Target, a DinB-like domain-containing protein from unclassified Acidobacteriota: MPDSHLNSYVRMKLAVTEETPAVKTYEESLWADLPEAKSGAIQMSLDLLDALHRRWMAFLRALPERDFNKAFMHPEWGRVPLDEAIGMYAWHCRHHAAHIENALAAARA

Starting minibinder, 67 residues: QSLAFLLRLQRNFVERRFPKSKGKAAAFKKLFASIDYEKLRGMTADEEFAVWLEITRRFAEIADSNQ

Computed backbone of the complex, before any changes:
């Protein structure tokens, strides 16, 4: 479940460090079927999501405005600049709302 | 960039990429109108992170609605 968030984060870093790099799709279900994803160690996944989102926020806060025009190339969506990718991520979170709620609980603690 | 800038990017995405439907468009407009940008200026990093996550969660709820 953290896999889609991690992939989004990496794609944004690739966009600002390379020249419109091609990103690959991945089989979310196959990643979810790997042994560590199936272990039921929910706390490990929550800790990873919390750390990942904190680091992601720090990354975005450090970027100058012009870097939000930098992009990655998605095989289905085409050119995706960061100013689009942030909203696409928020939209994609409709499949991951529970993860966001758990990260909120951790941030408020 | 500031939290306000990042939140405006979420709003801009909705306004550009998705055809307006009366239900979802009104809900998104209400969400982004609820943001008090002056209060953001005094927040700690932890407070900013919590606001970011809360707005993103509410965004996801509207996106997931059947409207």
């Amino acid at each position: 479940m953290p896999d889609s968030h991690l992939n989004s984060y990496v794609r944004m870093k690739l966009a600002v460090t390379e020249e419109t790099p091609a990103v690959k799709t991945y089989e979310e279900s196959l990643w979810a079927d790997l042994p560590e994803a199936k272990s039921g160690a929910i706390q490990m996944s929550l800790d990873l999501l919390d750390a990942l989102h904190r680091r992601w926020m720090a990354f975005l806060r450090a970027l100058p405005e012009r870097d939000f025009n930098k992009a990655f190339m998605h095989p289905e969506w085409g050119r995706v600049p960061l100013d689009e990718a942030i909203g696409m991520y928020a939209w994609h979170c409709r499949h991951h709302a529970a993860h966001i709620e758990n990260a909120l609980a951790a941030a408020r603690a | 960039q500031s939290l306000a800038f990042l939140l405006r990017l979420q709003r801009n995405f909705v306004e550009r990429r998705f055809p307006k439907s009366k239900g979802k468009a009104a809900a998104f407009k209400k969400l982004f109108a609820s943001i008090d940008y002056e209060k953001l200026r005094g927040m700690t990093a932890d407070e900013e992170f919590a606001v970011w996550l809360e707005i993103t969660r509410r965004f996801a709820e509207i996106a997931d609605s059947n409207q």

The site is largely helical. Binder helix 1 runs from target Phe68 past Ile86 and Glu84 toward Trp91, while helix 3 crosses target His53, Met57, Ala90 and Glu101. All structures and binding effects here are computed and would need experiments to confirm them.

## Variant 1: Phe13 to Arg

Binder Phe13, in helix 1, rests against target Glu84, Gly87, Met88 and Trp91. In silico, arginine here should sharply lower affinity relative to the start, which is the running best for now. No reliable pose emerges. Pairing with Glu84 probably cannot repay the loss of a ring lying over glycine and nonpolar side chains.

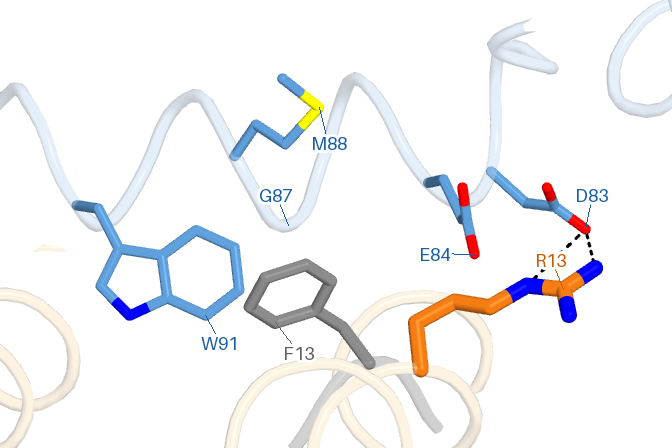
Phe13 to Arg, with the old side chain gray, the new one orange, and target residues including Glu84, Met88 and Trp91 blue. Dashes in these pictures mark polar contacts in a single prediction; the discussion ignores those that don't recur across predictions.

## Variant 2: Leu9 to Phe

One turn earlier, binder Leu9 sits among target Phe68, Asp83 and Ile86. Predicted binding with phenylalanine worsens greatly, and the binder's placement becomes uncertain. Both residues are hydrophobic, so size and shape seem to matter.

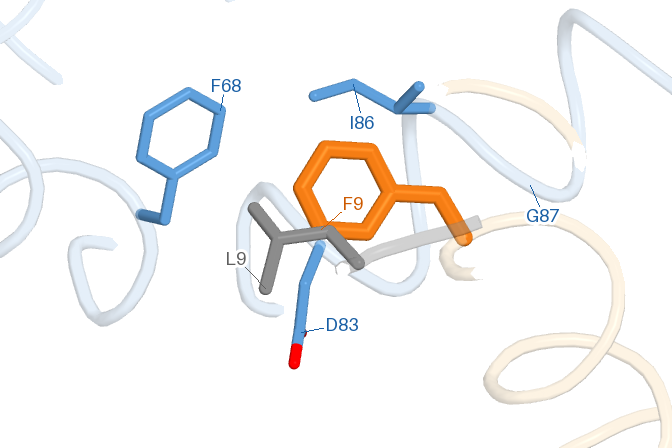
Leu9 to Phe beside target Phe68, Asp83 and Ile86.

## Variant 3: Phe49 to Tyr

Binder Phe49, in helix 3, touches target His53, Arg54 and Ala107. The computed effect of adding a hydroxyl is neutral, so the mutation is dropped. Tyrosine hydrogen-bonds to target Asp50, but the binder loses packing against Ile100, Ala103, Leu104 and Ala107, which may cancel the gain.

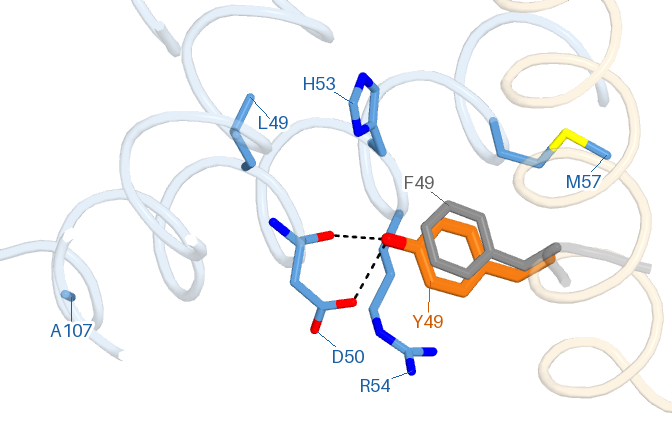
Phe49 to Tyr near target Asp50, His53 and Arg54.

## Variant 4: Leu9 to Pro

Proline replaces the binder leucine that meets target Phe68, Asp83 and Ile86. Following this mutation, the modelled complex is less stable and has no dependable pose. Proline lacks a backbone amide hydrogen, so it probably disturbs helix 1 while also filling less space.

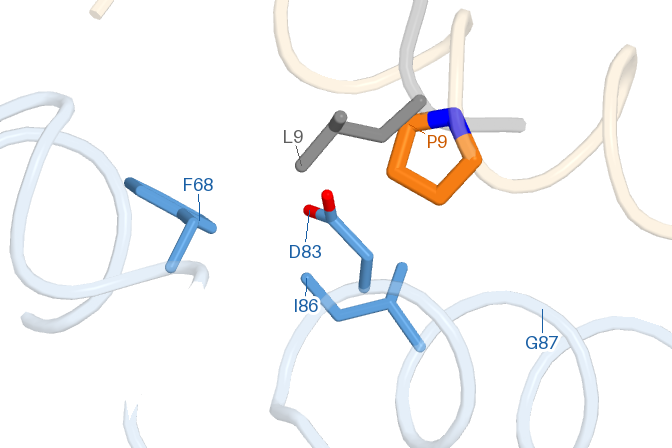
Leu9 to Pro facing target Phe68, Asp83 and Ile86.

## Variant 5: Phe5 to Tyr, Leu9 to Ala, Phe18 to Leu

Binder Phe5 contacts target Glu65 and Phe68, next to the Leu9 patch, and binder loop residue Phe18 contacts target Trp91. Together, these mutations should greatly reduce computed affinity. The new contacts are unresolved. Shrinking two hydrophobic side chains plausibly costs packing, but no single mutation can be blamed.

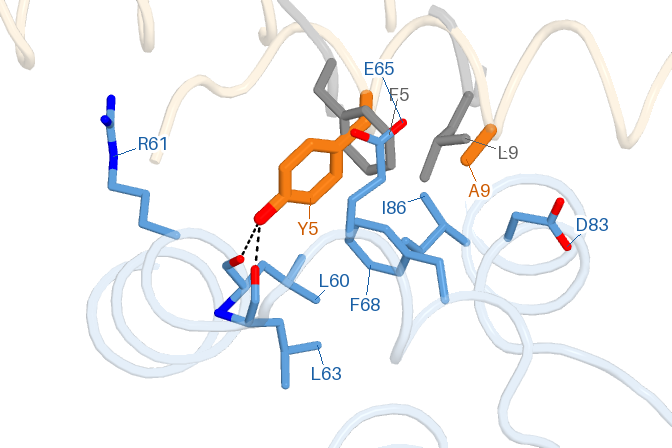
Phe5 to Tyr and Leu9 to Ala near target Glu65, Phe68 and Ile86.

## Variant 6: Leu9 to Trp

The largest side chain now takes binder Leu9's place by target Phe68, Asp83 and Ile86. Predicted binding becomes much weaker, with no trustworthy pose. As with phenylalanine, a rigid ring system probably fits poorly where branched leucine sits.

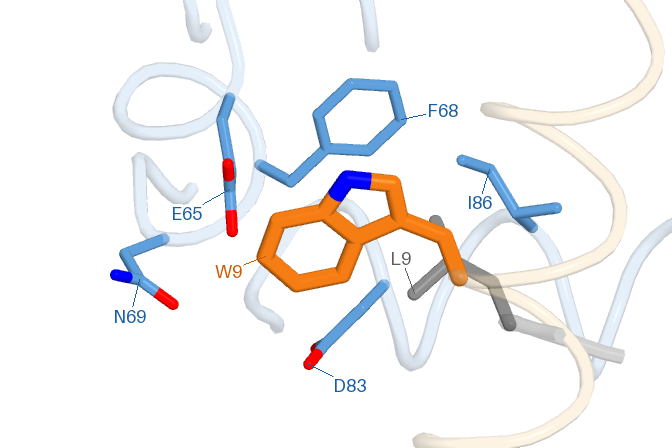
Leu9 to Trp amid target Phe68, Asn69, Asp83 and Ile86.

## Variant 7: Thr56 to Trp

Binder Thr56, in helix 3, lies against target Ala90. The modelled effect of tryptophan is unfavorable for binding. Its contacts cannot be assigned, but such bulk may hold closely approaching helices apart.

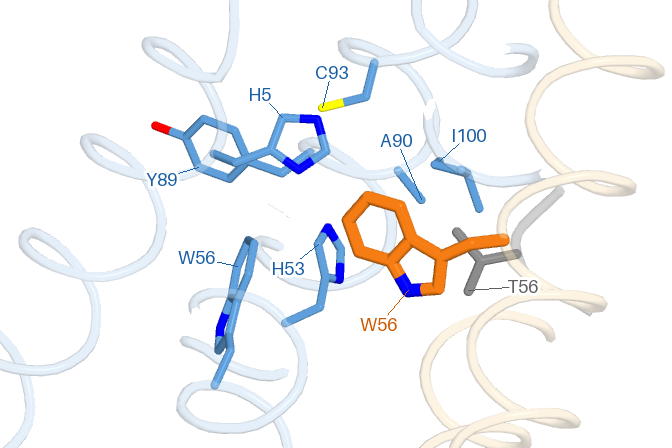
Thr56 to Trp near target Tyr89, Ala90 and Cys93.

## Variant 8: Gln1 to Pro

The binder's terminal Gln1 makes backbone hydrogen bonds with target Leu60, Arg61 and Leu63 and touches Glu65 and Phe68. With proline, the complex is predicted to be more stable, and this variant becomes the running best.

Pro1 keeps a backbone hydrogen bond to target Arg61 and nestles against Arg61, Leu63 and Phe68, while binder Leu6 also reaches Arg61. The compact ring likely adds nonpolar packing at a position where it has no helix to break.

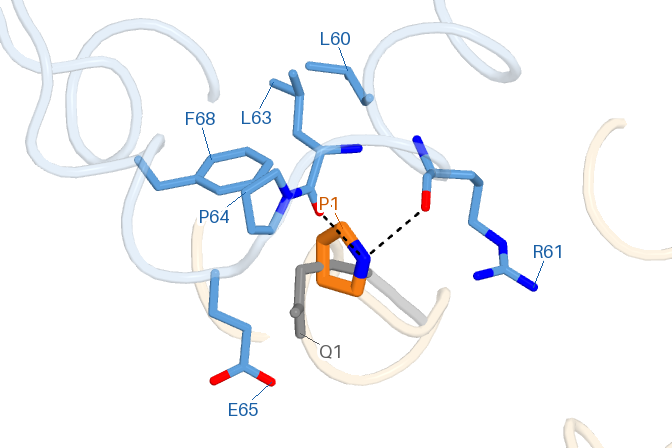
Gln1 to Pro beside target Arg61, Leu63 and Phe68.

## Variant 9: Phe49 to Val, Glu61 to Asp, Asp64 to Asn

Along binder helix 3, Phe49 meets target His53 and Arg54, Glu61 lies near the like-charged target Glu101, and Asp64 touches target Arg94. In silico, the combination should raise affinity, and all three mutations are carried forward.

Val49 adds target Met57 to its neighbors, Asn64 hydrogen-bonds to the Arg94 backbone, and Asp61 remains near Glu101. Binder helix 1 shifts its contacts, losing some. The new packing or hydrogen bond may help, but their contributions cannot be separated.

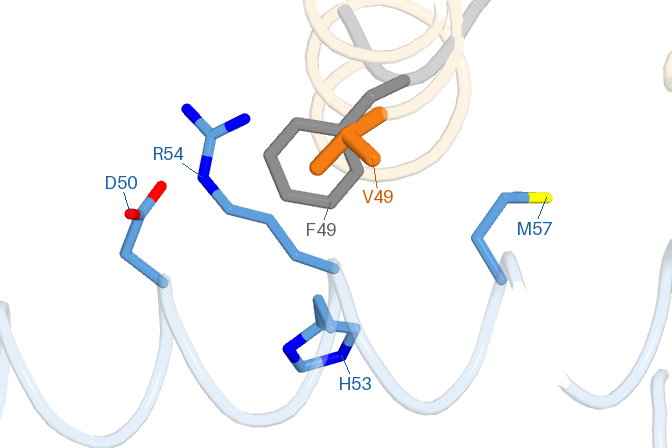
Phe49 to Val with target His53, Arg54 and Met57.

## Variant 10: Val14 to Ala

Binder Val14, in helix 1, has no persistent contact with the target. Predicted binding with alanine improves, making this the running best.

Ala14 likewise stays off the target. Elsewhere, binder Thr56 gains target Cys93 and Asn64 bonds to the target Trp91 backbone, while binder Gln10 and Phe28 lose Ile86 and Trp91, respectively. The helices may settle differently, though the contacts offer no direct explanation.

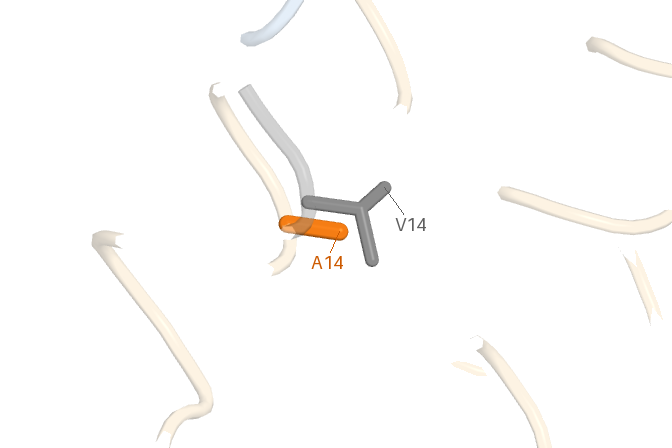
Val14 to Ala, with no target residue close enough to draw.

## Variant 11: Leu9 to Arg

This mutation puts a charge where binder Leu9 meets target Phe68, Asp83 and Ile86. Its computed effect on binding is unfavorable. Arginine forms a salt bridge with Asp83 and still touches Ile86, but loses Phe68. Leucine's nonpolar fit appears to be worth more than the charge pair.

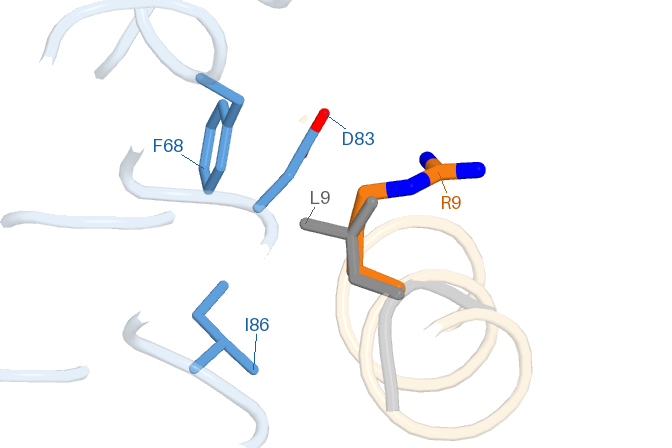
Leu9 to Arg among target Phe68, Asp83 and Ile86.

## Variant 12: Glu48 to Leu

Binder Glu48, in helix 3, forms a salt bridge with target Arg61. Following the mutation, the modelled complex is about equally stable, and glutamate stays. Leucine only grazes Arg61, binder Pro1 loses its hydrogen bond there, and binder Leu3 regains target Met57. Either the bridge contributes little or the packing compensates.

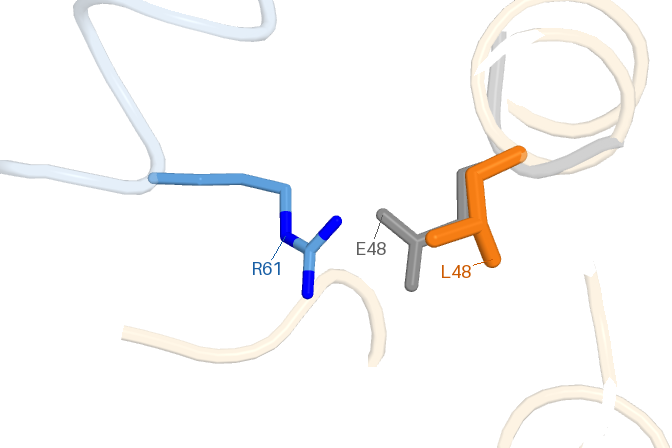
Glu48 to Leu beside target Arg61.

## Variant 13: Pro1 to Trp, Glu54 to Tyr, Phe59 to Ile

Binder Pro1 touches target Arg61, Leu63 and Phe68. In helix 3, Glu54 sits near target Glu101, and Phe59 covers target Ala90 and Trp91. These mutations are expected to lower affinity steeply, and no reliable pose results. Losing the proline and phenylalanine rings may outweigh any relief of charge repulsion.

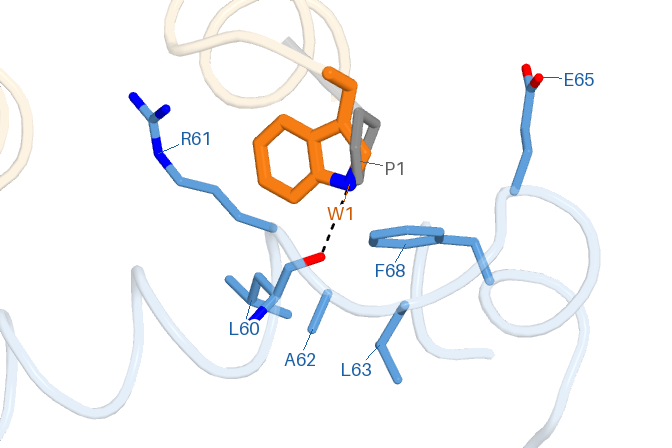
Pro1 to Trp near target Arg61, Leu63 and Phe68.

## Variant 14: Phe18 to Trp, Trp52 to Arg, Glu54 to Arg

Binder Phe18 touches target Trp91, binder Trp52 spans target Met57 and Ile86, and binder Glu54 neighbors target Glu101. Predicted binding with this set worsens.

Trp18 retains Trp91, and the binder's new Arg54 touches Glu101 without a salt bridge. Arg52 only brushes the target, and binder Arg17 loses its bridge to target Glu84. Lost Trp52 packing is a plausible cause, though it is not isolated.

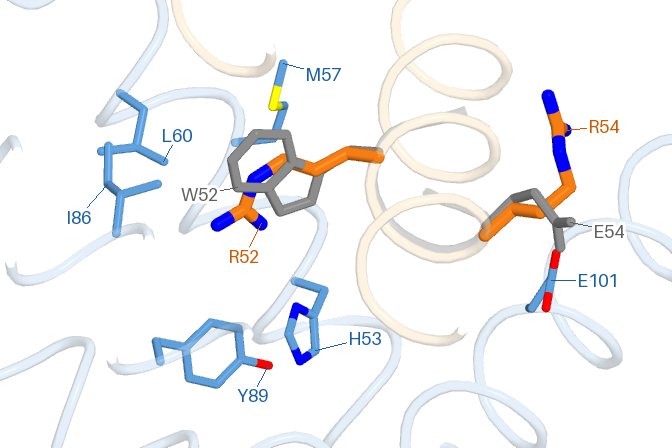
Trp52 to Arg and Glu54 to Arg near target Met57, Ile86 and Glu101.

## Variant 15: Pro1 to His, Leu9 to Trp, Ala63 to Leu

Binder Pro1 and Leu9 both contact target Phe68, while binder Ala63, late in helix 3, meets target Trp91. The computed effect of enlarging all three is strongly unfavorable, leaving the pose uncertain. Trp9 alone fares similarly in variant 6 and could account for this.

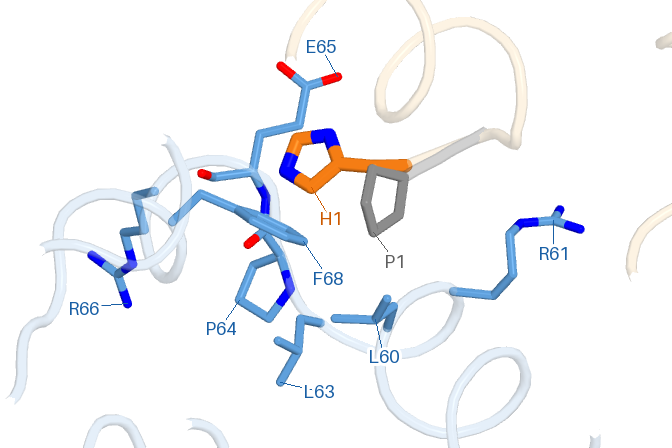
Pro1 to His, laid onto the earlier design's pose, near target Arg61, Leu63 and Phe68.

## Variant 16: Phe59 to Val

Binder Phe59 lies across target Ala90 and Trp91. With valine, the complex is predicted to be less stable, so phenylalanine stays. Valine reaches only Ala90, and binder Thr56 loses target Cys93. A new hydrogen bond from binder Trp52 to target Tyr89 apparently cannot replace that packing.

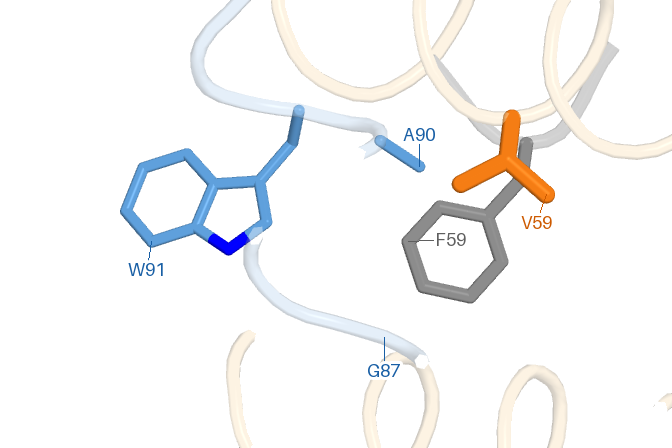
Phe59 to Val facing target Gly87, Ala90 and Trp91.

## What the target asks of a binder

The best design overall is variant 10, with far better predicted binding than the start. It carries Gln1 to Pro, Val14 to Ala, Phe49 to Val, Glu61 to Asp and Asp64 to Asn.

Its sequence: PSLAFLLRLQRNFAERRFPKSKGKAAAFKKLFASIDYEKLRGMTADEEVAVWLEITRRFADIANSNQ

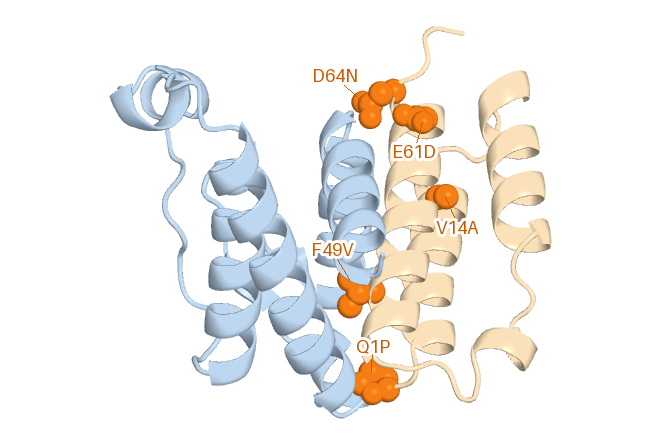
The final complex, with the target pale blue, the binder pale orange and side chains that differ from the start as orange spheres.

The predictions favor a closely fitted nonpolar face against target Phe68, Ile86, Ala90 and Trp91. On the binder, that means leucine at 9, phenylalanine at 13 and 59, and probably tryptophan at 52. They also favor compact residues: proline at 1, alanine at 14 and threonine over tryptophan at 56. Val49, Asp61 and Asn64 are supported only as a group, while position 48 tolerates losing its charge.

They disfavor aromatic bulk at binder positions 9 and 56, proline at 9, shrinking Phe59, and trading core hydrophobic residues for arginine, even beside an acidic target residue.